The starting design was a 119-residue nanobody modelled against the two-component response regulator NreC from Mucilaginibacter. It sat across a mostly helical surface of the target and reached onto the loop at the chain's C-terminal end.

Target sequence: MYTEKVRTFTKREMEVLDLIGEGFSSKQIAGKLFISINTVETHRRHMLEKMEVKNSMQLIRRATHALLLTESGF

Starting nanobody: QVQLVESGGGVVQPGRSLRLSCAASGFTFKYKVMGWYRQAPGKQRELVAYIDPGDDFPRYADSVKGRFTISRDNSKNTMYLQMNSLKPEDTAVYYCARRKSITRRSFYWGQGTQVTVSS

Here is the predicted structure of the unmutated complex.
């Protein structure tokens, strides 16, 4: 179940996910978080693997849906 | 800057329909969870409907299922709420909402549009 998988996202993965959702590139995210582009891509790849999706739009959709299911009042 | 402008509210008799629109600007519309909330006098603001990015999975409060339909037109940066079979208990100020981020439950709000259903 993807609600359990999204709970395994680290704090850093959550930060990267929010920035992907704002439409920032990996280079922009790296600059904003003061980490390397390679580190951003590693976080992205791990989230793609956890959510079993192929790209960032699919990641946004599935992770958002899973997170909404964990929240009270949605 | 983020702007959400609701329109389409009004006074109607029970059983009639209204269509609300939310014009959005200042962000990448297609990537955001968008929704409609409502607040009746003396009550807390409550969810009516929301729609995920890409509009694949609309969700509704139980009280409006089968009567209300949420949709979005990414080419016009506009979200809609079609409200059919309106009841007096649907009377409220309806707010367009945009979730601020994927991981945090917080929202930008529009100014609201009044819907009044009375005979």
């Amino acid at each position: 179940m993807y609600t359990e998988k999204v709970r395994t996202f680290t704090k850093r993965e959550m930060e990267v996910l929010d920035l992907i959702g704002e439409g920032f590139s990996s280079k922009q995210i790296a600059g904003k978080l003061f980490i390397s582009i390679n580190t951003v891509e590693t976080h992205r790849r791990h989230m793609l693997e956890k959510m079993e999706v192929k790209n960032s739009m699919q990641l946004i959709r599935r992770a958002t849906h899973a997170l909404l299911l964990t929240e009270s009042g949605f | 800057q983020v702007q959400l402008v609701e329109s389409g509210g009004g006074v109607v008799q029970p059983g009639r329909s209204l269509r609300l629109s939310c014009a959005a600007s200042g962000f990448t519309f297609k990537y955001k969870v968008m929704g409609w909330y409502r607040q009746a006098p003396g009550k807390q603001r409550e969810l009516v409907a929301y729609i995920d990015p890409g509009d694949d999975f609309p969700r509704y409060a139980d009280s409006v299922k089968g009567r209300f339909t949420i949709s979005r037109d990414n080419s016009k940066n506009t979200m809609y709420l079609q409200m059919n079979s309106l009841k007096p208990e649907d009377t409220a100020v309806y707010y367009c909402a945009r979730r601020k981020s994927i991981t945090r439950r917080s929202f930008y709000w529009g100014q609201g549009t009044q819907v009044t259903v009375s005979s």

Residues are numbered sequentially along each chain, not by an antibody scheme. In CDR3, I102 lay against target L17, I60 and T64, and T103 against target M14 and D18. Both hydrogen bonded to D18 through their backbones, as did the T103 side chain. Binder K32 and R99 formed salt bridges with target E22 and E71, respectively, while binder L47, Y50 and F107 gathered around target F74.

All structures and changes in binding described here were computed, and none was checked by measurement. Each step mutated the template, meaning the best design up to that point.

The first step combined I102Y and T103R in CDR3 and was predicted to weaken binding. The variant had no reliable placement, so its contacts could not be read. Both new side chains were bulkier and may have fitted poorly around target L17 and D18, but their effects could not be separated. The starting design remained the template.

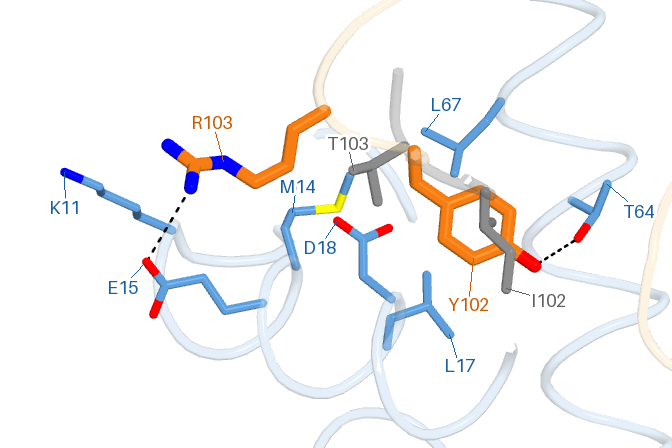
I102Y and T103R near target M14, L17, D18 and T64, with old side chains in gray, new ones in orange and target residues in blue. These views use one predicted model apiece and draw its polar contacts as dashes; a bond that most other predictions lack is treated as absent in the text.

Y31N, in CDR1, left predicted affinity about the same. The tyrosine had rested on target G23 and M57, whereas the smaller asparagine kept only M57, and the salt bridge from binder K32 to target E22 disappeared. Those contacts apparently mattered little here. The mutation was not kept.

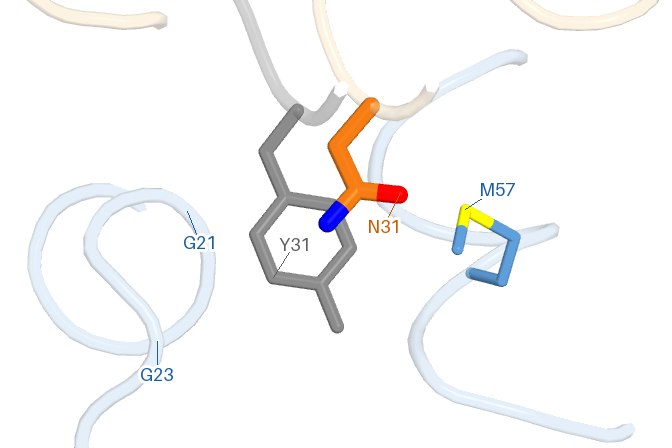
Y31N beside target G21, G23 and M57.

With G54R in CDR2 and T103Q in CDR3, the design scored far below the template. G54 had made no lasting contact, T103 had bonded to target D18, and the variant could not be docked with confidence. Glutamine may have been too long to replace the threonine's hydrogen bond, or CDR2 may have needed glycine's flexibility.

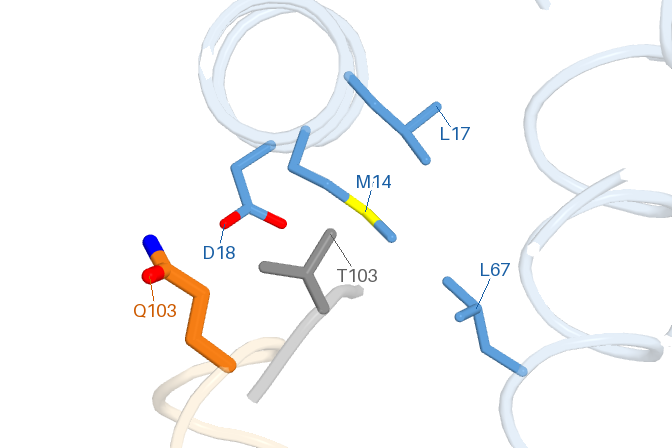
T103Q near target M14, L17, D18 and L67, with the variant superimposed on the earlier design's pose.

V33A in CDR1, together with I102M, made the nanobody much less likely to bind, by the model. V33 had touched target T64 and L68, next to the patch under I102. Again no trustworthy pose emerged. Trading two branched hydrophobic side chains for a small one and a flexible one plausibly loosened the fit.

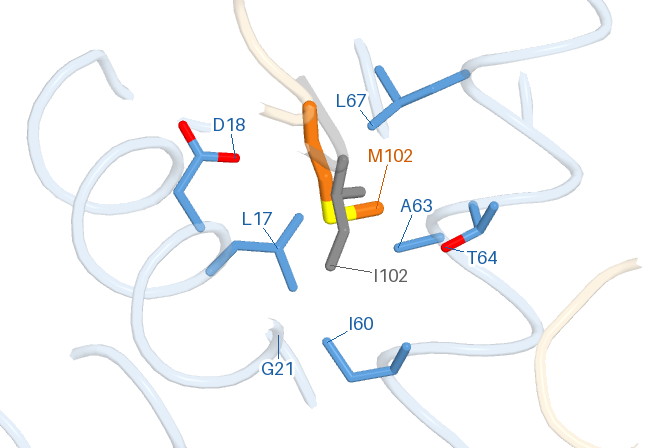
I102M among target L17, D18, I60 and T64.

The CDR1 mutation K30S scored about level with the template. Lysine had no stable partner, and serine only grazed target M57. Binder R105 gained packing and a hydrogen bond at target F74 without evident benefit, and the starting design stayed in place.

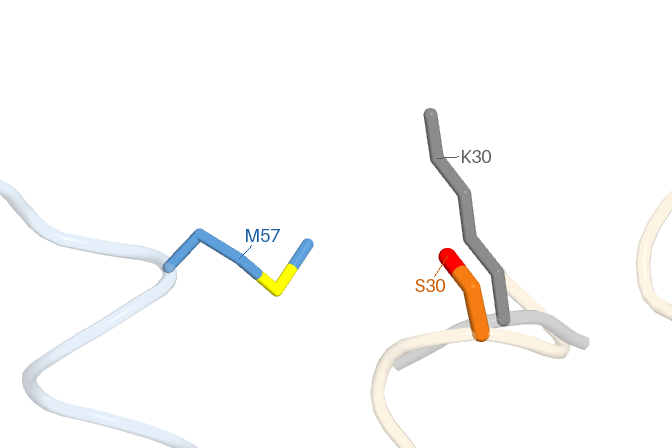
K30S next to target M57.

T28I, also in CDR1, was predicted to strengthen binding and was carried forward. Threonine had made no steady contact, and isoleucine merely brushed target E22 and G23. However, binder Y31 now packed against target G21 and I60, and binder R105 bonded to the backbone of target F74. The benefit may therefore have been indirect, through the way CDR1 settled on the helices.

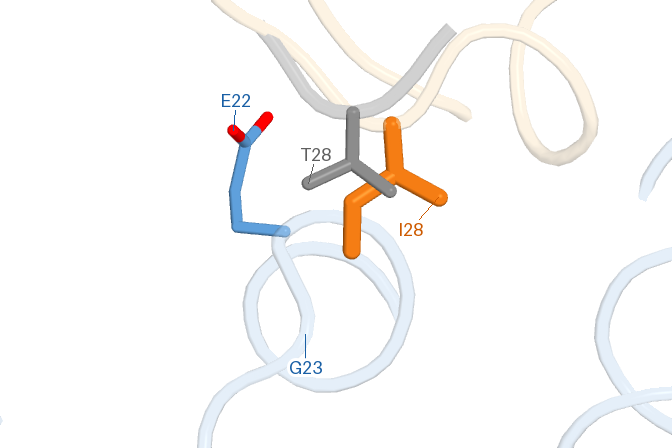
T28I beside target E22 and G23.

Predicted affinity was lower with R105T in CDR3. Arginine had lain against target F74 and bonded to its backbone, while the shorter threonine met target E71 instead. Binder D52 also lost its hydrogen bond to target H65. In this background those losses seem to have outweighed new packing by binder Y31 and V33, and the mutation was dropped.

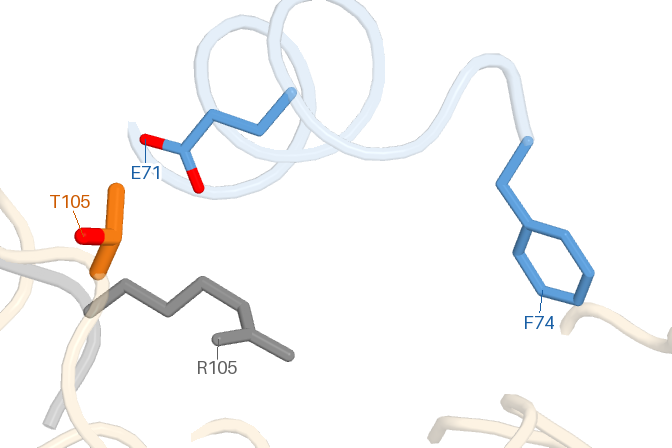
R105T with target E71 and F74.

The next step paired K30Y in CDR1 with R99K in CDR3 and scored below the template. Position 30 exchanged a faint contact with target M57 for one with target G21. Lysine at 99 kept both the packing against target L68 and the salt bridge to target E71, so the contacts did not explain the decline.

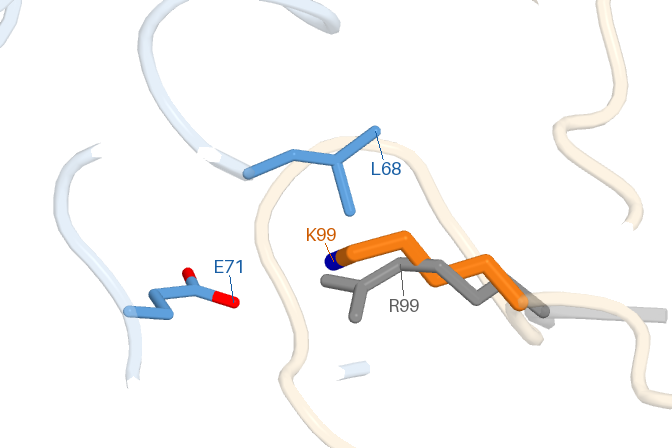
R99K with target L68 and E71.

I28V in CDR1 and K100R in CDR3 were together predicted to weaken binding. Valine lost isoleucine's light touch on target G23, and position 100 skimmed target E22 as before. Some packing was gained elsewhere, but binder D52 and R105 lost their hydrogen bonds to target H65 and F74, respectively. These distant shifts may have mattered more than either conservative swap did locally.

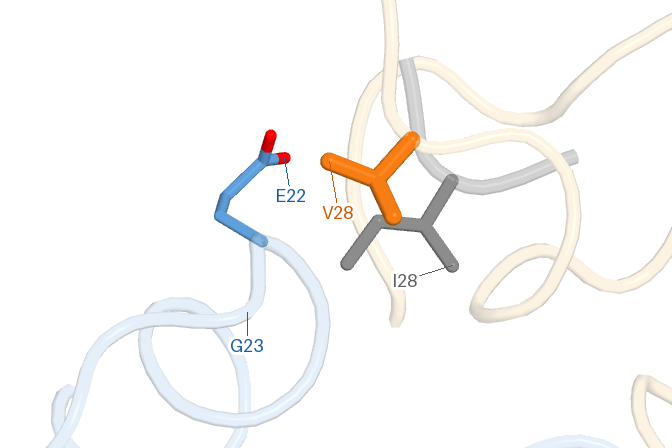
I28V near target E22 and G23.

Y31N in CDR1, with Y50M and D52S in CDR2, scored above the template and replaced it. Asparagine gave up the tyrosine's packing on target G21, M57 and I60 for a hydrogen bond to the G21 backbone, a natural partner for an amide. Methionine kept target L68 but lost F74, and serine traded the bond to target H65 for a glancing contact with L68. Binder R105 picked up target E71 and the S72 backbone. Because Y31N alone had been neutral earlier, the gain probably depended on the other mutations or the changed background.

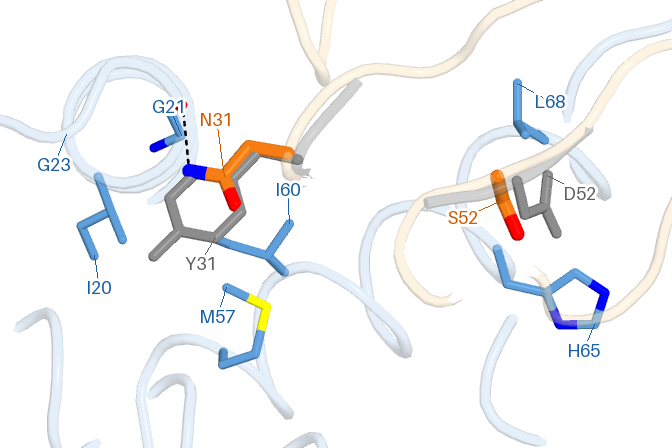
Y31N and D52S with target G21, M57, I60, H65 and L68.

Predicted affinity fell sharply with P53T in CDR2 and I102V in CDR3. Proline had sat against target I60 and T64, whereas threonine hardly reached target R61 and T64. Valine retained the isoleucine's partners, including the backbone bond to target D18. Losing proline's packing and rigidity was a plausible cause, although the smaller valine may also have filled its site less well.

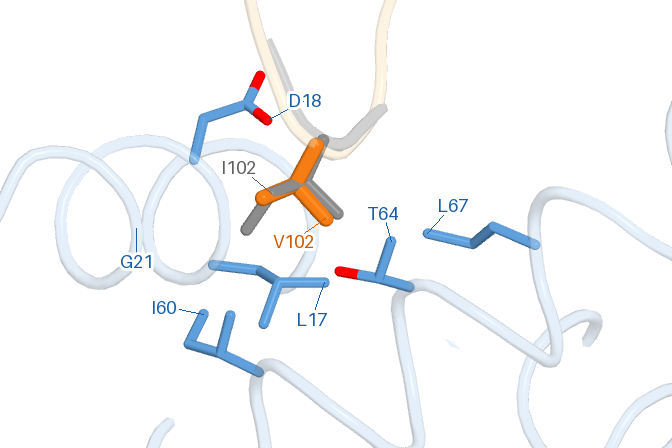
I102V among target L17, D18, I60 and T64.

F57Y in CDR2, combined with R105T, made binding more likely by the model, and both were kept. Either ring at 57 lay against target H65. Threonine held target E71 but lost the bond to the S72 backbone. Binder S101 gained a hydrogen bond to target D18, which perhaps outweighed binder M50 and R99 slipping off target L68. R105T alone had scored lower on an earlier template, so it could not simply be given the credit.

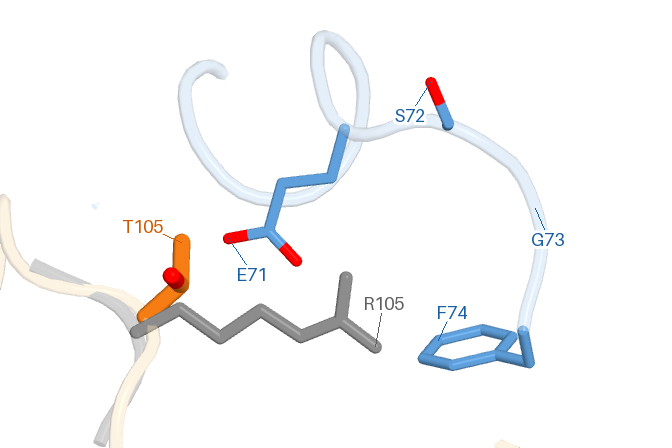
R105T alongside target E71, S72, G73 and F74.

A step carrying K30S and K32Y in CDR1 and M50Y in CDR2 was predicted to weaken binding. Serine scarcely touched target R61. Y32 replaced the salt bridge to target E22 with a hydrogen bond, and both packed against target G21 and bonded to its backbone. Y50 added target L68 to its contact with F74. Elsewhere, binder R98 paired with target E22 and binder P53 left target I60. These mostly favorable-looking changes offered no clear reason for the result.

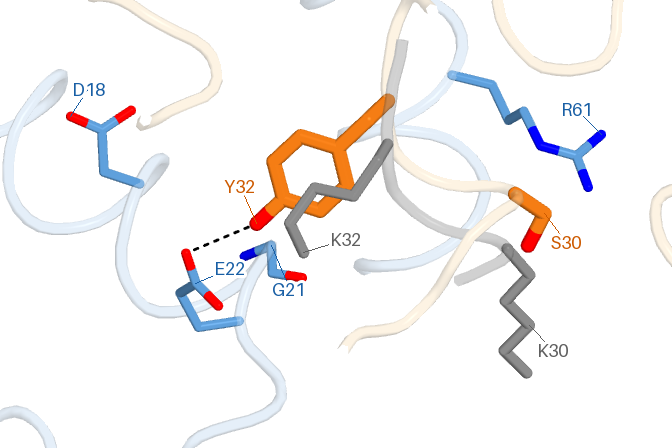
K32Y and K30S with target D18, G21, E22 and R61.

When K32Y came with F107W in CDR3, predicted affinity was higher, giving a new template. Tyrosine gave up the salt bridge to target E22 and lay on target G21, where the absence of a side chain lets a ring approach the helix. Neither residue at 107 held a steady contact. Binder N31 gained packing on target G21, binder R59 bonded to the backbone of target L68, and framework A61 met target F74, although binder P53 and I102 lost some packing. This suggested a modest reseating that could not be assigned to either mutation.

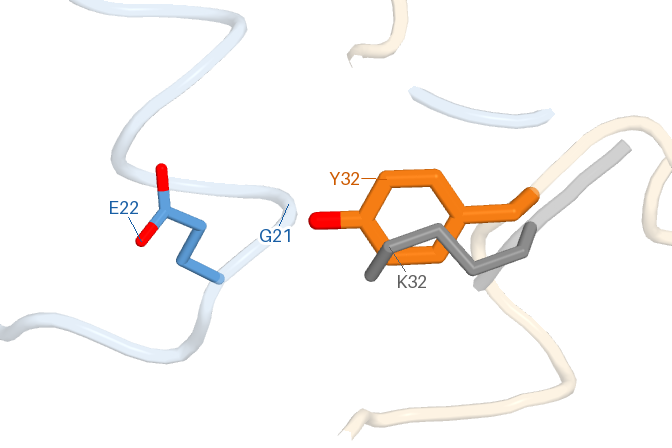
K32Y beside target G21 and E22.

Y57G in CDR2, with R99E and I102R in CDR3, scored far below the template. Glycine removed the ring that had covered target H65. Glutamate broke the salt bridge to target E71, substituting a like charge. R102 formed a salt bridge with target D18 and a hydrogen bond to target T64, but it left target I60, and binder T103 lost its bonds to D18. The new ion pair apparently could not make up for this disruption.

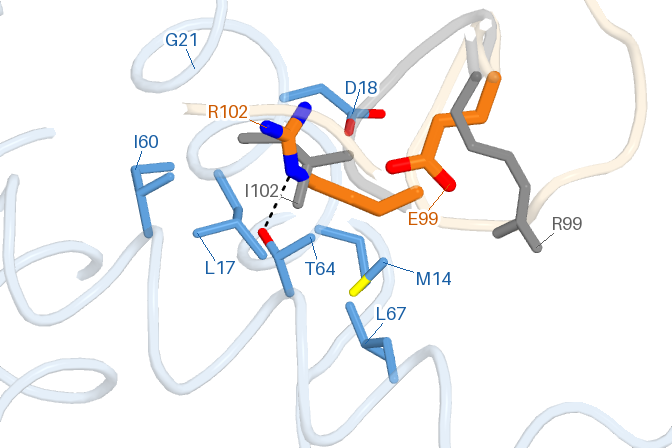
I102R and R99E with target L17, D18, I60, T64 and L67.

By the model, R59D in CDR2 plus S101H in CDR3 made the nanobody less likely to bind. Aspartate stayed against target F74 but lost the bond to the backbone of target L68, consistent with its inability to donate to a carbonyl. Histidine still touched target D18 but lacked the serine's hydrogen bond. Either missing bond could have been responsible, and the template was unchanged.

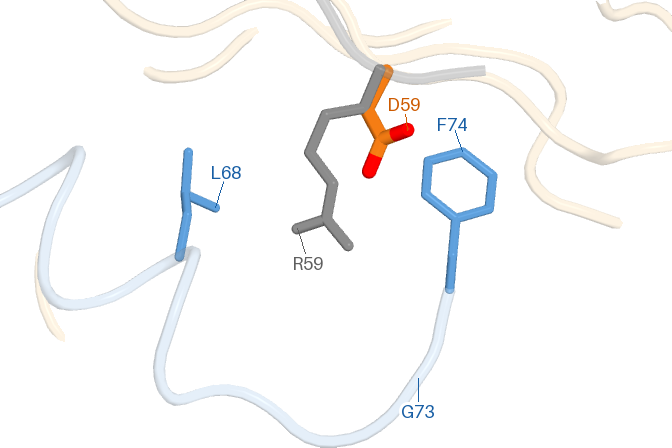
R59D near target L68, G73 and F74.

M50Y and D55G, both in CDR2, were predicted to strengthen binding and entered the template. Methionine had reached only target F74, while the broader tyrosine spanned L68, G73 and F74, although binder R59 lost its bond to the L68 backbone. Position 55 had no stable contact in either form. The ring may have helped, but M50Y had also appeared in a losing combination and its reverse in a winning one. Its value probably depended on context, and glycine may have contributed by relaxing the loop.

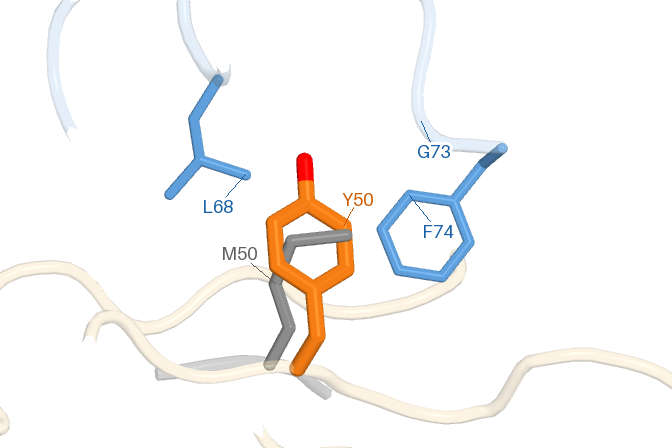
M50Y with target L68, G73 and F74.

Predicted affinity was much lower with Y57R in CDR2 and T103I in CDR3, and neither was kept. Tyrosine had covered target H65, L68 and L69, whereas arginine engaged only H65, by packing and a hydrogen bond. Isoleucine touched target M14 and L67 but lost both the side-chain and backbone bonds to target D18. Binder R99 and T105 also let go of target E71. Depriving D18 of its partner was a likely cost, though the lost ring may have mattered too.

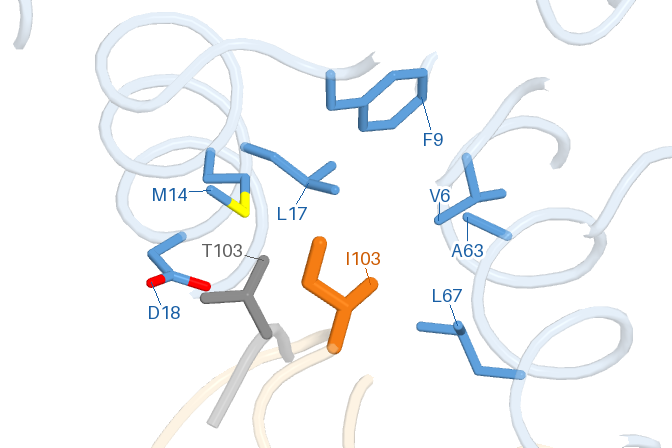
T103I among target M14, L17, D18 and L67.

The best design overall was the template formed by M50Y and D55G. It scored far above the start, and its interface was predicted with confidence. It carried T28I, Y31N, K32Y, D52S, D55G, F57Y, R105T and F107W, with position 50 back at its original tyrosine.

Final nanobody: QVQLVESGGGVVQPGRSLRLSCAASGFIFKNYVMGWYRQAPGKQRELVAYISPGGDYPRYADSVKGRFTISRDNSKNTMYLQMNSLKPEDTAVYYCARRKSITRTSWYWGQGTQVTVSS

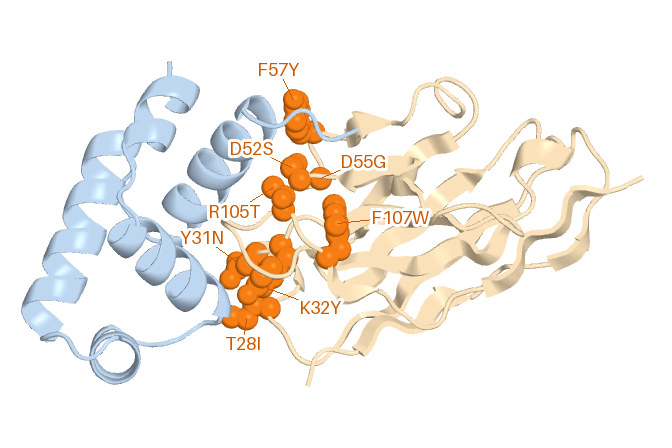
The final complex, with the target in pale blue, the binder in pale orange and side chains that differ from the start as orange spheres.

Against this target, the predictions favored a CDR3 that supplied hydrogen bonds to target D18 while covering the hydrophobic surface beside it. That meant small hydroxyl-bearing side chains at binder S101 and T103, and isoleucine at 102 against target L17 and I60. Every step that altered these positions scored lower, although each included another mutation.

Around that center, the favored binder had an amide at 31 and an aromatic ring at 32 against target G21, valine at 33 on target L68, and proline at 53 on target T64. Tyrosines at 50 and 57 covered the target from H65 to F74, with binder L47, R59 and A61 also meeting F74, and arginine at 99 paired with target E71. Isoleucine at 28, at the rim, was the only mutation predicted to help on its own. The predictions argued against resizing or charging 102, removing the hydroxyl at 101 or 103, losing the proline at 53 or the ring at 57, and placing acids at 59 or 99. Mutations at 32, 50 and 105 appeared in both higher- and lower-scoring designs, so they were best judged together with the rest of the sequence.